Mutating a minibinder against a DUF1877 family protein

The surface that this minibinder covered on its target, a DUF1877 family protein from Demequina, consisted of a proline-rich loop and a neighbouring patch of charged and aromatic side chains. All structures and binding changes described here came from computation on predicted interfaces, not from measurement.

Target sequence: MGIRYYAYSFPAELTEAALADPRTFIGAGPCTTASSTAPEAPCTCGNAVRDLSREDTLDLDKAWSDLQRLTRPDPWGEAPRPAFRMFEGHITMADHGWLPWVRALGPEEVGEIAADLAEFQRQEKSEVTDDYVRGYLDDAVTFTGYAASRGRGFVYLIG

Starting binder sequence: DIMYYLTFVDKDIAVLQEYDYKTRKLKRLEEFDLKDESDYNAVLDIIKSIDPEKLNIFFDGPDFN

The two are predicted to dock like this:
Amino acid sequence: MGIRYYAYSFPAELTEAALADPRTFIGAGPCTTASSTAPEAPCTCGNAVRDLSREDTLDLDKAWSDLQRLTRPDPWGEAPRPAFRMFEGHITMADHGWLPWVRALGPEEVGEIAADLAEFQRQEKSEVTDDYVRGYLDDAVTFTGYAASRGRGFVYLIG
Amino acid sequence: DIMYYLTFVDKDIAVLQEYDYKTRKLKRLEEFDLKDESDYNAVLDIIKSIDPEKLNIFFDGPDFN
């Protein structure tokens, strides 16, 4: 059992909505509440963006915590890398259980993150010999590159 | 947009930092010796007082792996 990372990109025109209410952008795959006996029935999931393709989603599994560690600030002096912004977060205890971390990132930040991740990948910061983490870094580079090239933002959840 | 980072190093030290995403400046606000009761209590007070959506807690060093 573990805490997992999911991300979902959104078109630039939805940026203000995503920043105001990022939870409505989570889980934007095919609507699962549609009835098979009434397929035209309205979806009740409440998602702001629906039917995202695989290119518009990211699943980092449990590798997000290693990627966070590799990009976070050094307690002894170094500022976090720009890419840390997409891995920043944790699960918080709320009144009645775990509260997942959710954040929306606008297209401008996504562009900065994509550039930093590509540079991180090239700089052999993948001194990480763990193929599991390296494979998920490649996925993050691909996802953020696609989002940046299309001027999209994305929302992510850690939980 | 300001974030706070509290890093526990080898269970003996906690370091509190502040990062401003607008200016991109990181400041080390305080370092705590967790074997000192006063410092330990100050760290607990920080955890209770800062909005959890503005605070990240990290664990560093071999004692946590």

The 65-residue binder laid four strands across this surface, over the target loop from R72 to P80 and on towards target F84, R85 and E88. Below, residues numbered 68 or higher belong to the target and the rest to the binder. Each design was made from, and compared with, the best one so far, called the reference.

The first design combined Q17N and Y21F, and predicted affinity went down. Binder Q17 had rested on target P75 and hydrogen-bonded to the backbone of D74 and P75, whereas the shorter asparagine kept only the bond to P75. F21 still lay against target R85 but, lacking tyrosine's hydroxyl, lost the hydrogen bond to E88, along with the packing there. Either loss could have mattered.

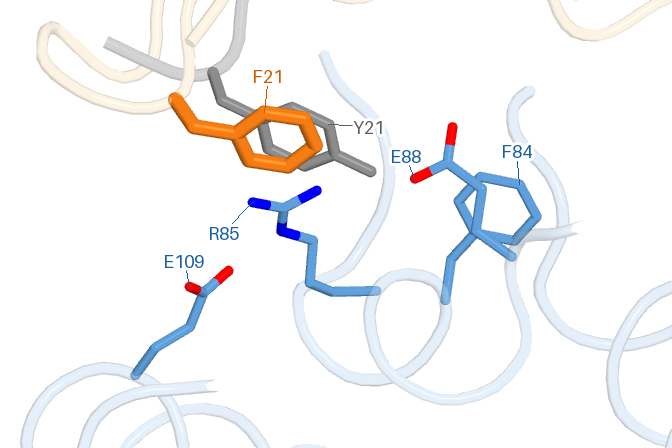
Y21F, with the old side chain in gray, the new one in orange, and target F84, R85, E88 and E109 in blue. Each close-up shows one of several predicted models, with close polar atoms joined by dashes; the text follows the consensus of the predictions, so the two can differ.

The variant with Q17P and F58N was predicted to bind much less strongly. It could not be placed reliably, so only the old contacts offered clues. F58, on the fourth strand, had nestled among target Q68, R72, P73 and F84, a site that a small polar asparagine would probably fill poorly. Proline would remove Q17's hydrogen bonds and might also distort the second strand.

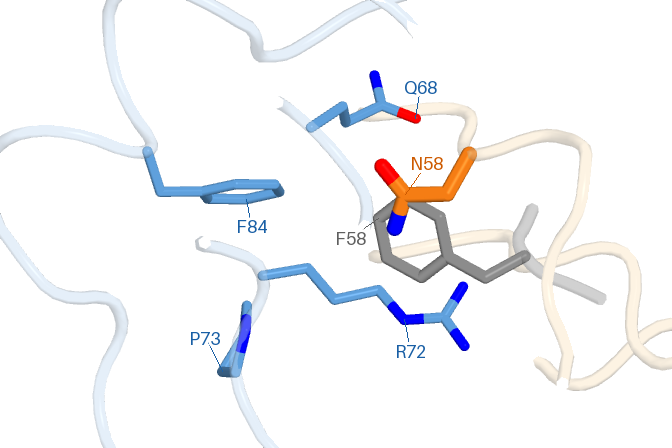
F58N beside target Q68, R72, P73 and F84.

Giving the binder Y21N and R24E resulted in a computed loss of binding, again without a dependable pose. Asparagine removed the ring that had lain against target R85 and E88. R24 had formed a salt bridge with target E112, so reversing its charge may have turned attraction into repulsion.

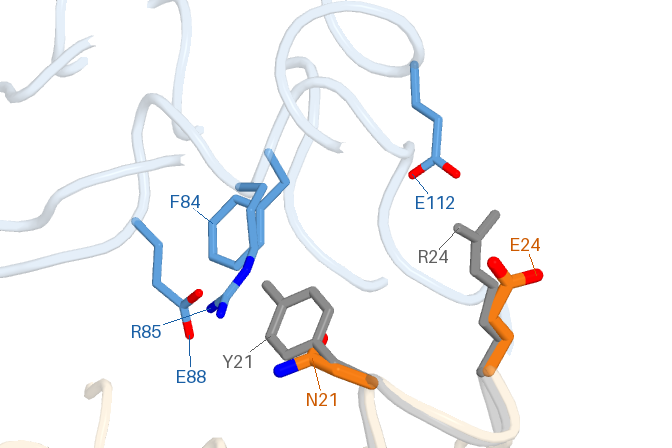
Y21N and R24E with target F84, R85, E88 and E112.

When the binder took on F58W, its modelled engagement with the target was enhanced. Tryptophan kept the packing against target R72, P73 and F84 and added a hydrogen bond to Q68, which phenylalanine's ring cannot make. Elsewhere, binder I13 met target W76, while N56 and F59 lost hydrogen bonds to G89 and R72, respectively. A broad ring with a donor apparently suited this partly polar site, and the design became the reference.

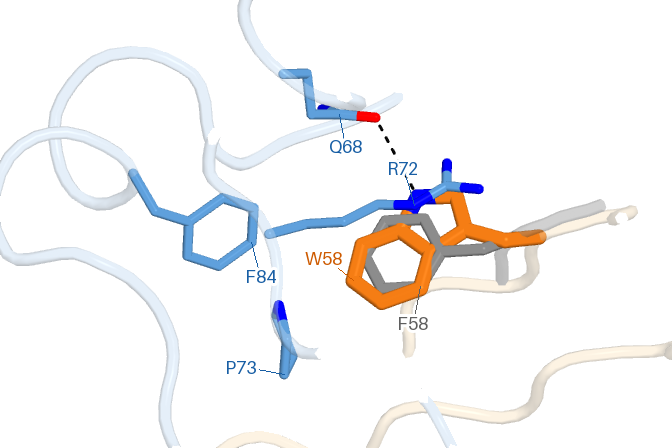
F58W among target Q68, R72, P73 and F84.

The predicted effect of M3E with E31M was greatly reduced engagement, and the binder's placement became uncertain. M3 had packed against target E88 and W101, so glutamate there would probably have put an acid beside an acid. E31 had touched target W76, and its share in the result could not be separated.

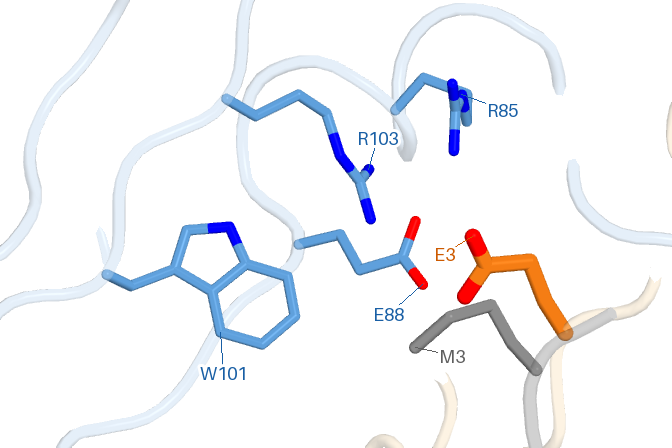
M3E near target R85, E88, W101 and R103.

For D1E with N56Q, the prediction was a gain of affinity. Both mutations lengthened a side chain by one carbon while keeping its chemistry. E1 retained the salt bridge to target R85 and also reached R103. Where N56 had only grazed the target, Q56 packed against E88 and G89 and hydrogen-bonded to the G89 backbone. Extra reach may have helped at either position, and both mutations entered the reference.

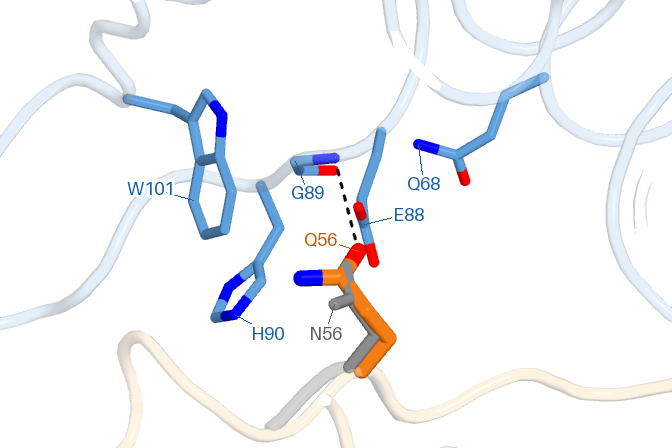
N56Q near target E88, G89 and H90.

Under L26F, predicted affinity fell sharply. Leucine had sat against P73, G77 and A79 of the target loop. Phenylalanine touched P73, E78, A79 and P80, while binder E31 gained a hydrogen bond to W76 and Q56 lost its packing on E88. These contacts did not explain so large a drop, although the rigid ring may have fitted the loop less well.

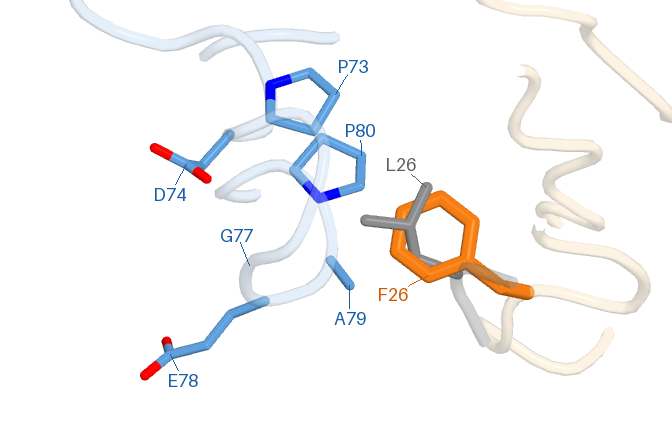
L26F against target P73, G77, E78, A79 and P80.

The E31K and Q56E variant was expected to bind far less strongly. K31 lay against target W76 as the glutamate had. E56 kept the bond to the G89 backbone and added one to H90, but brought a negative charge close to target E88. Binder Y21 also lost its hold on E88, and L26 left P73. Repulsion near E88 was a plausible cause, though not an isolated one.

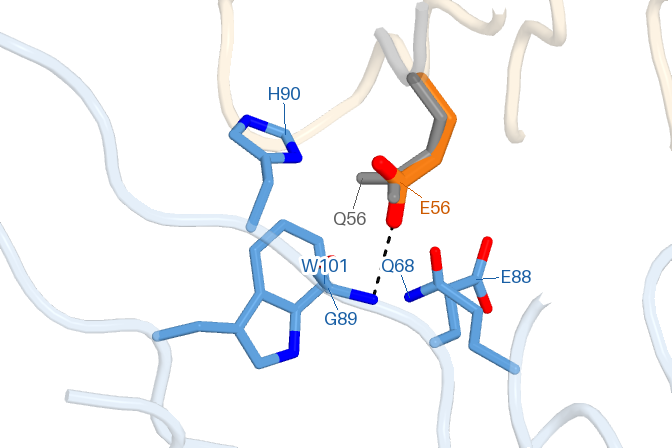
Q56E beside target E88, G89 and H90.

Introducing E53Q resulted in essentially no change in predicted binding. The glutamate, in a binder loop, had only brushed target W101, while glutamine hydrogen-bonded to T92 and leaned on L99. The new contacts brought no evident advantage, and the mutation was not kept.

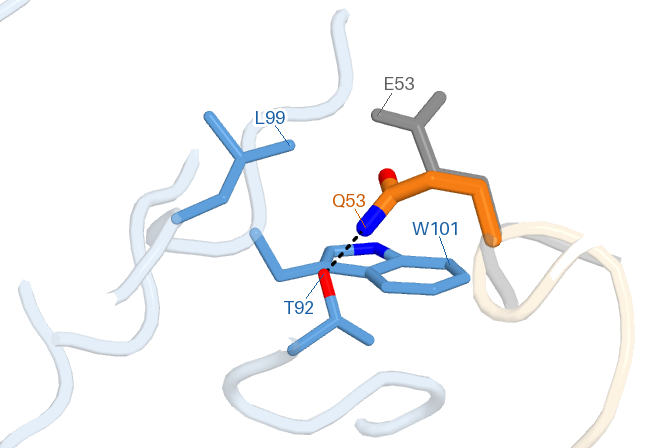
E53Q with target T92, L99 and W101.

With R28K and Q56T, the binder's computed engagement was enhanced. R28 had skimmed target P75 and W76, and K28 made no lasting contact. T56 gave up glutamine's contacts with E88 and G89 and scarcely reached H90. Meanwhile, binder M3 regained its packing on W101 and E31 left W76. The contacts offered no clear explanation, but both mutations passed into the reference.

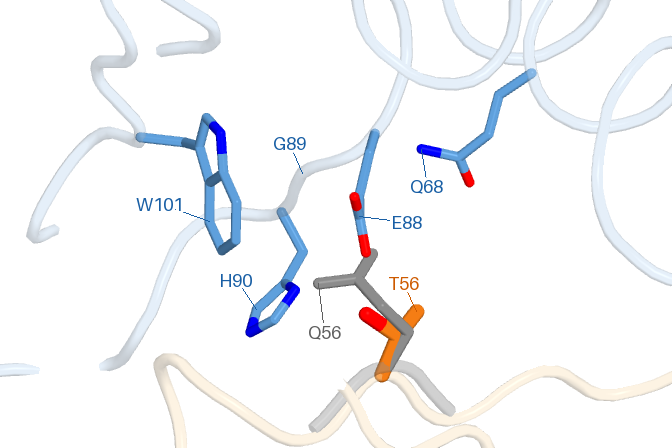
Q56T near target E88, G89, H90 and W101.

The modelled effect of Y5L with R24K was much weaker engagement, with no trustworthy pose. Y5 had packed against target P73, F84 and E88 and hydrogen-bonded to E88, and leucine could supply neither its ring nor its hydroxyl. Lysine kept the charge that had paired R24 with target E112, making Y5L the likelier cause, though it was not tried alone.

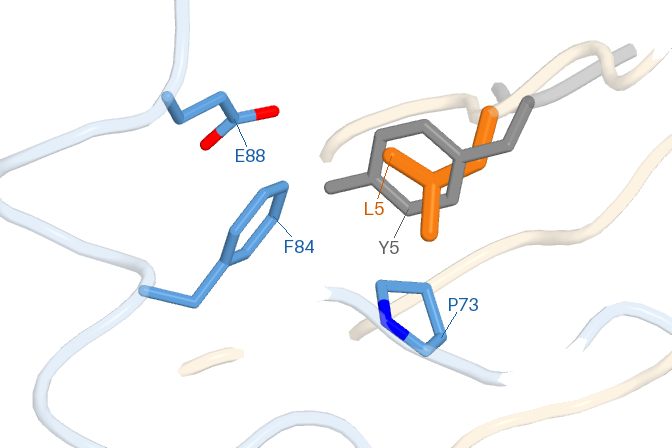
Y5L facing target P73, F84 and E88.

For Q17E with Y21E, the prediction was a large loss of affinity, and no reliable arrangement emerged. Glutamate at 17 lacked the amide that had donated a hydrogen bond to the target D74 backbone. At 21, it replaced a partner of target E88 with a charge likely to repel it.

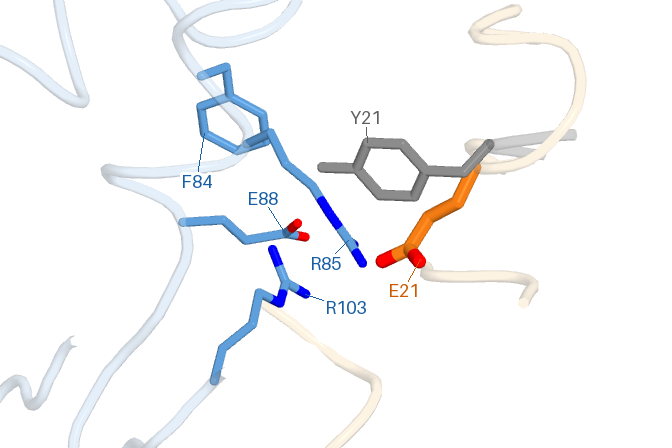
Y21E, with the variant laid onto the earlier design's pose, near target F84, R85, E88 and R103.

Under Y19R and K28V, computed affinity dropped steeply. R19 kept tyrosine's contact with target P80 and formed a salt bridge to E88, but also approached the positive R103. V28 touched target W76, which lysine had not steadily done. Binder E1 lost its bridges to R85 and R103, and M3 came away from E88. In a patch of mixed charge, the new pairing may have cost more than it supplied.

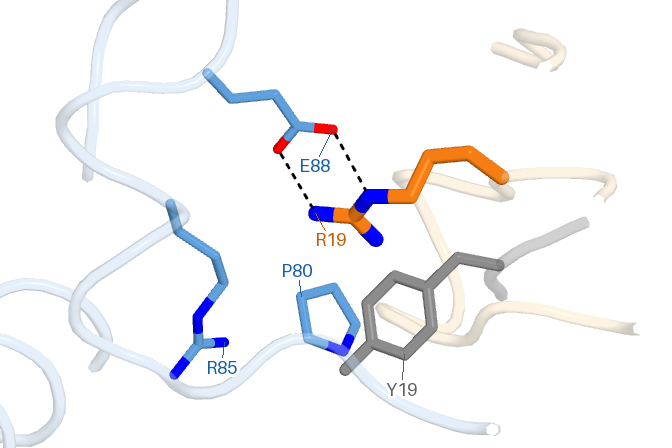
Y19R with target P80, R85 and E88.

The Y21A and P52L variant was predicted to bind much more weakly. Alanine hardly reached the target, losing tyrosine's contacts with R85 and E88. Binder E1 also parted from R85, and M3 and Y5 stopped packing on E88. L52 lost proline's contact with target T92 and the backbone hydrogen bond to H90. With separate regions disturbed, neither mutation could take all the blame.

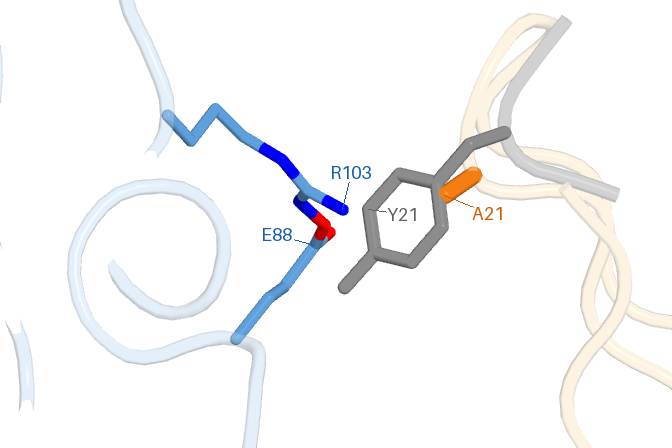
Y21A, with the old binder laid onto the new pose, near target E88 and R103.

Putting E1D and L26N into the binder produced a large predicted loss of binding. The shorter D1 lost the salt bridges to target R85 and R103. N26 hydrogen-bonded to the backbone of G77 and E78 and stayed against A79, but no longer packed on P73, and binder V9 left P75. The polar bonds apparently did not compensate for the lost packing and charge pairing.

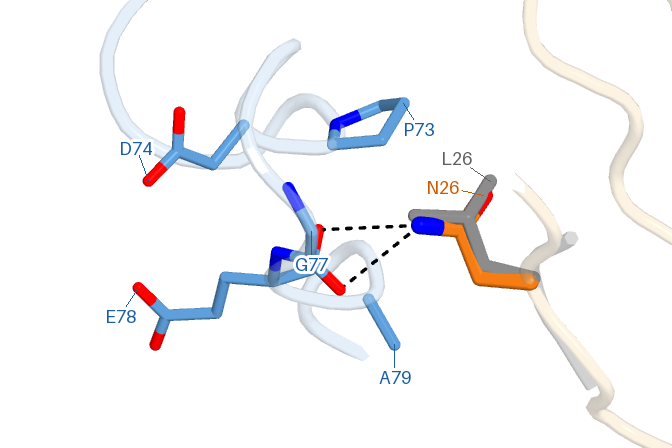
L26N alongside target P73, G77, E78 and A79.

When the binder took on M3W and Q17F, its expected engagement was severely impaired, and its position could not be established. Tryptophan may have been too bulky for methionine's place against target E88 and W101. Phenylalanine could not reproduce Q17's hydrogen bond to the D74 backbone.

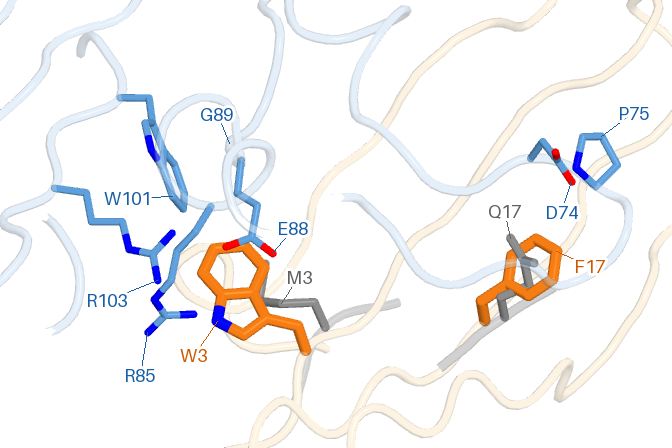
M3W and Q17F with target D74, P75, E88 and W101.

The effect of Y21N alone was a steep reduction in predicted engagement. Asparagine made only glancing contacts where tyrosine had held target R85 and E88. Binder Y19 picked up a hydrogen bond to E88, but Y5 lost its own, M3 left E88, and E1 lost its bridge to R85, which now lay near the like-charged R24. This suggested that Y21 also helped keep its neighbours in register with the target.

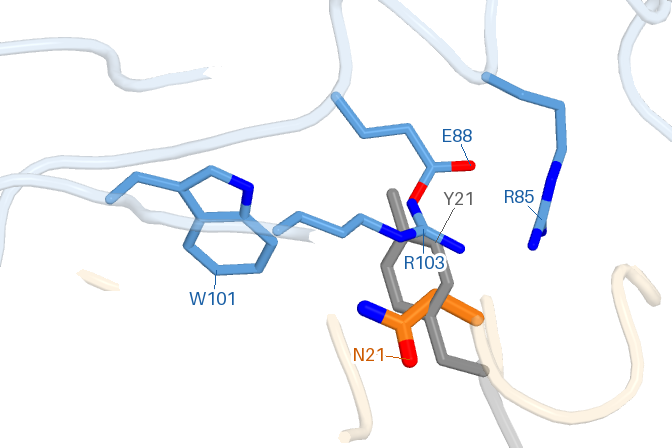
Y21N, with the old binder laid onto the new pose, near target R85, E88, W101 and R103.

For E1S with T7D, the computed outcome was a large loss of affinity. Serine, short and neutral, gave up the salt bridges to target R85 and R103. D7 still touched P75, as threonine had, but set a charge against a nonpolar ring. Both changes could have contributed.

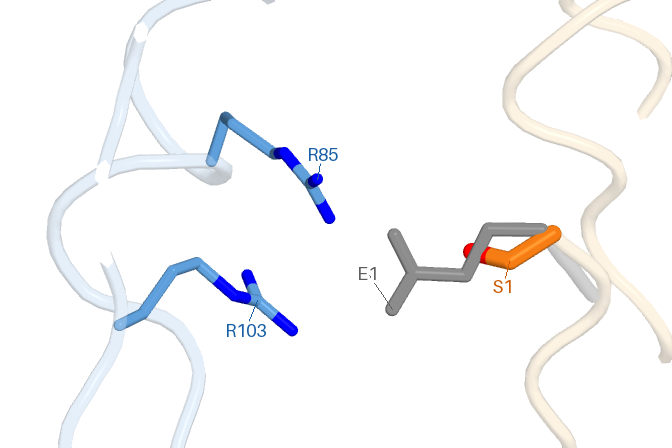
E1S near target R85 and R103.

The best design overall was the reference established by R28K and Q56T. It differed from the start by D1E, R28K, N56T and F58W, had a confidently modelled interface, and was predicted to bind far better than the starting binder.

Final binder sequence: EIMYYLTFVDKDIAVLQEYDYKTRKLKKLEEFDLKDESDYNAVLDIIKSIDPEKLTIWFDGPDFN

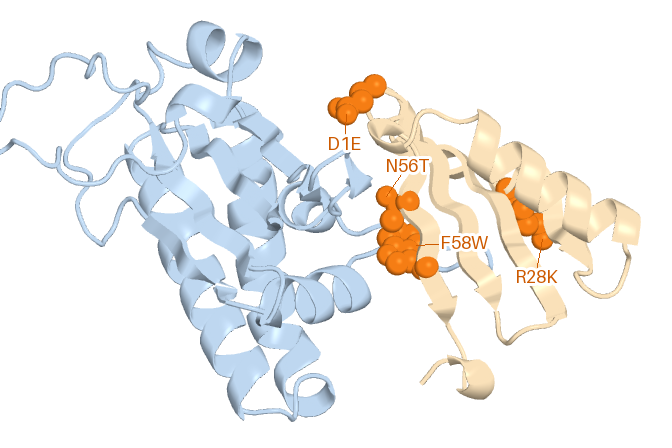
The whole final complex, with the target in pale blue, the binder in pale orange and the side chains that differ from the start as orange spheres.

Taken together, the predictions favored aromatic side chains that could also hydrogen-bond: tryptophan at binder position 58 for target Q68 and its neighbours, and tyrosines at 21 and 5 for target E88. Along the proline-rich loop, they preferred leucine at 26 and glutamine at 17, with T7, V9 and V15 covering target P75 and Y19 covering P80. Elsewhere they favored glutamate at 1 to reach target R85 and R103, flexible methionine at 3 against W101, and arginine at 24 opposite E112. The evidence was firmest at 21, 26 and 58, since the other preferences rested on paired mutations or on contacts alone.

The best design also kept backbone hydrogen bonds from P52 and L55 to target H90 and the salt bridge from D60 to R72, while a small neutral residue sufficed at 56. The predictions argued against shrinking the aromatic anchors, putting phenylalanine at 26, and placing acids beside target E88 or positive charge beside target R103, even where new contacts came with the change.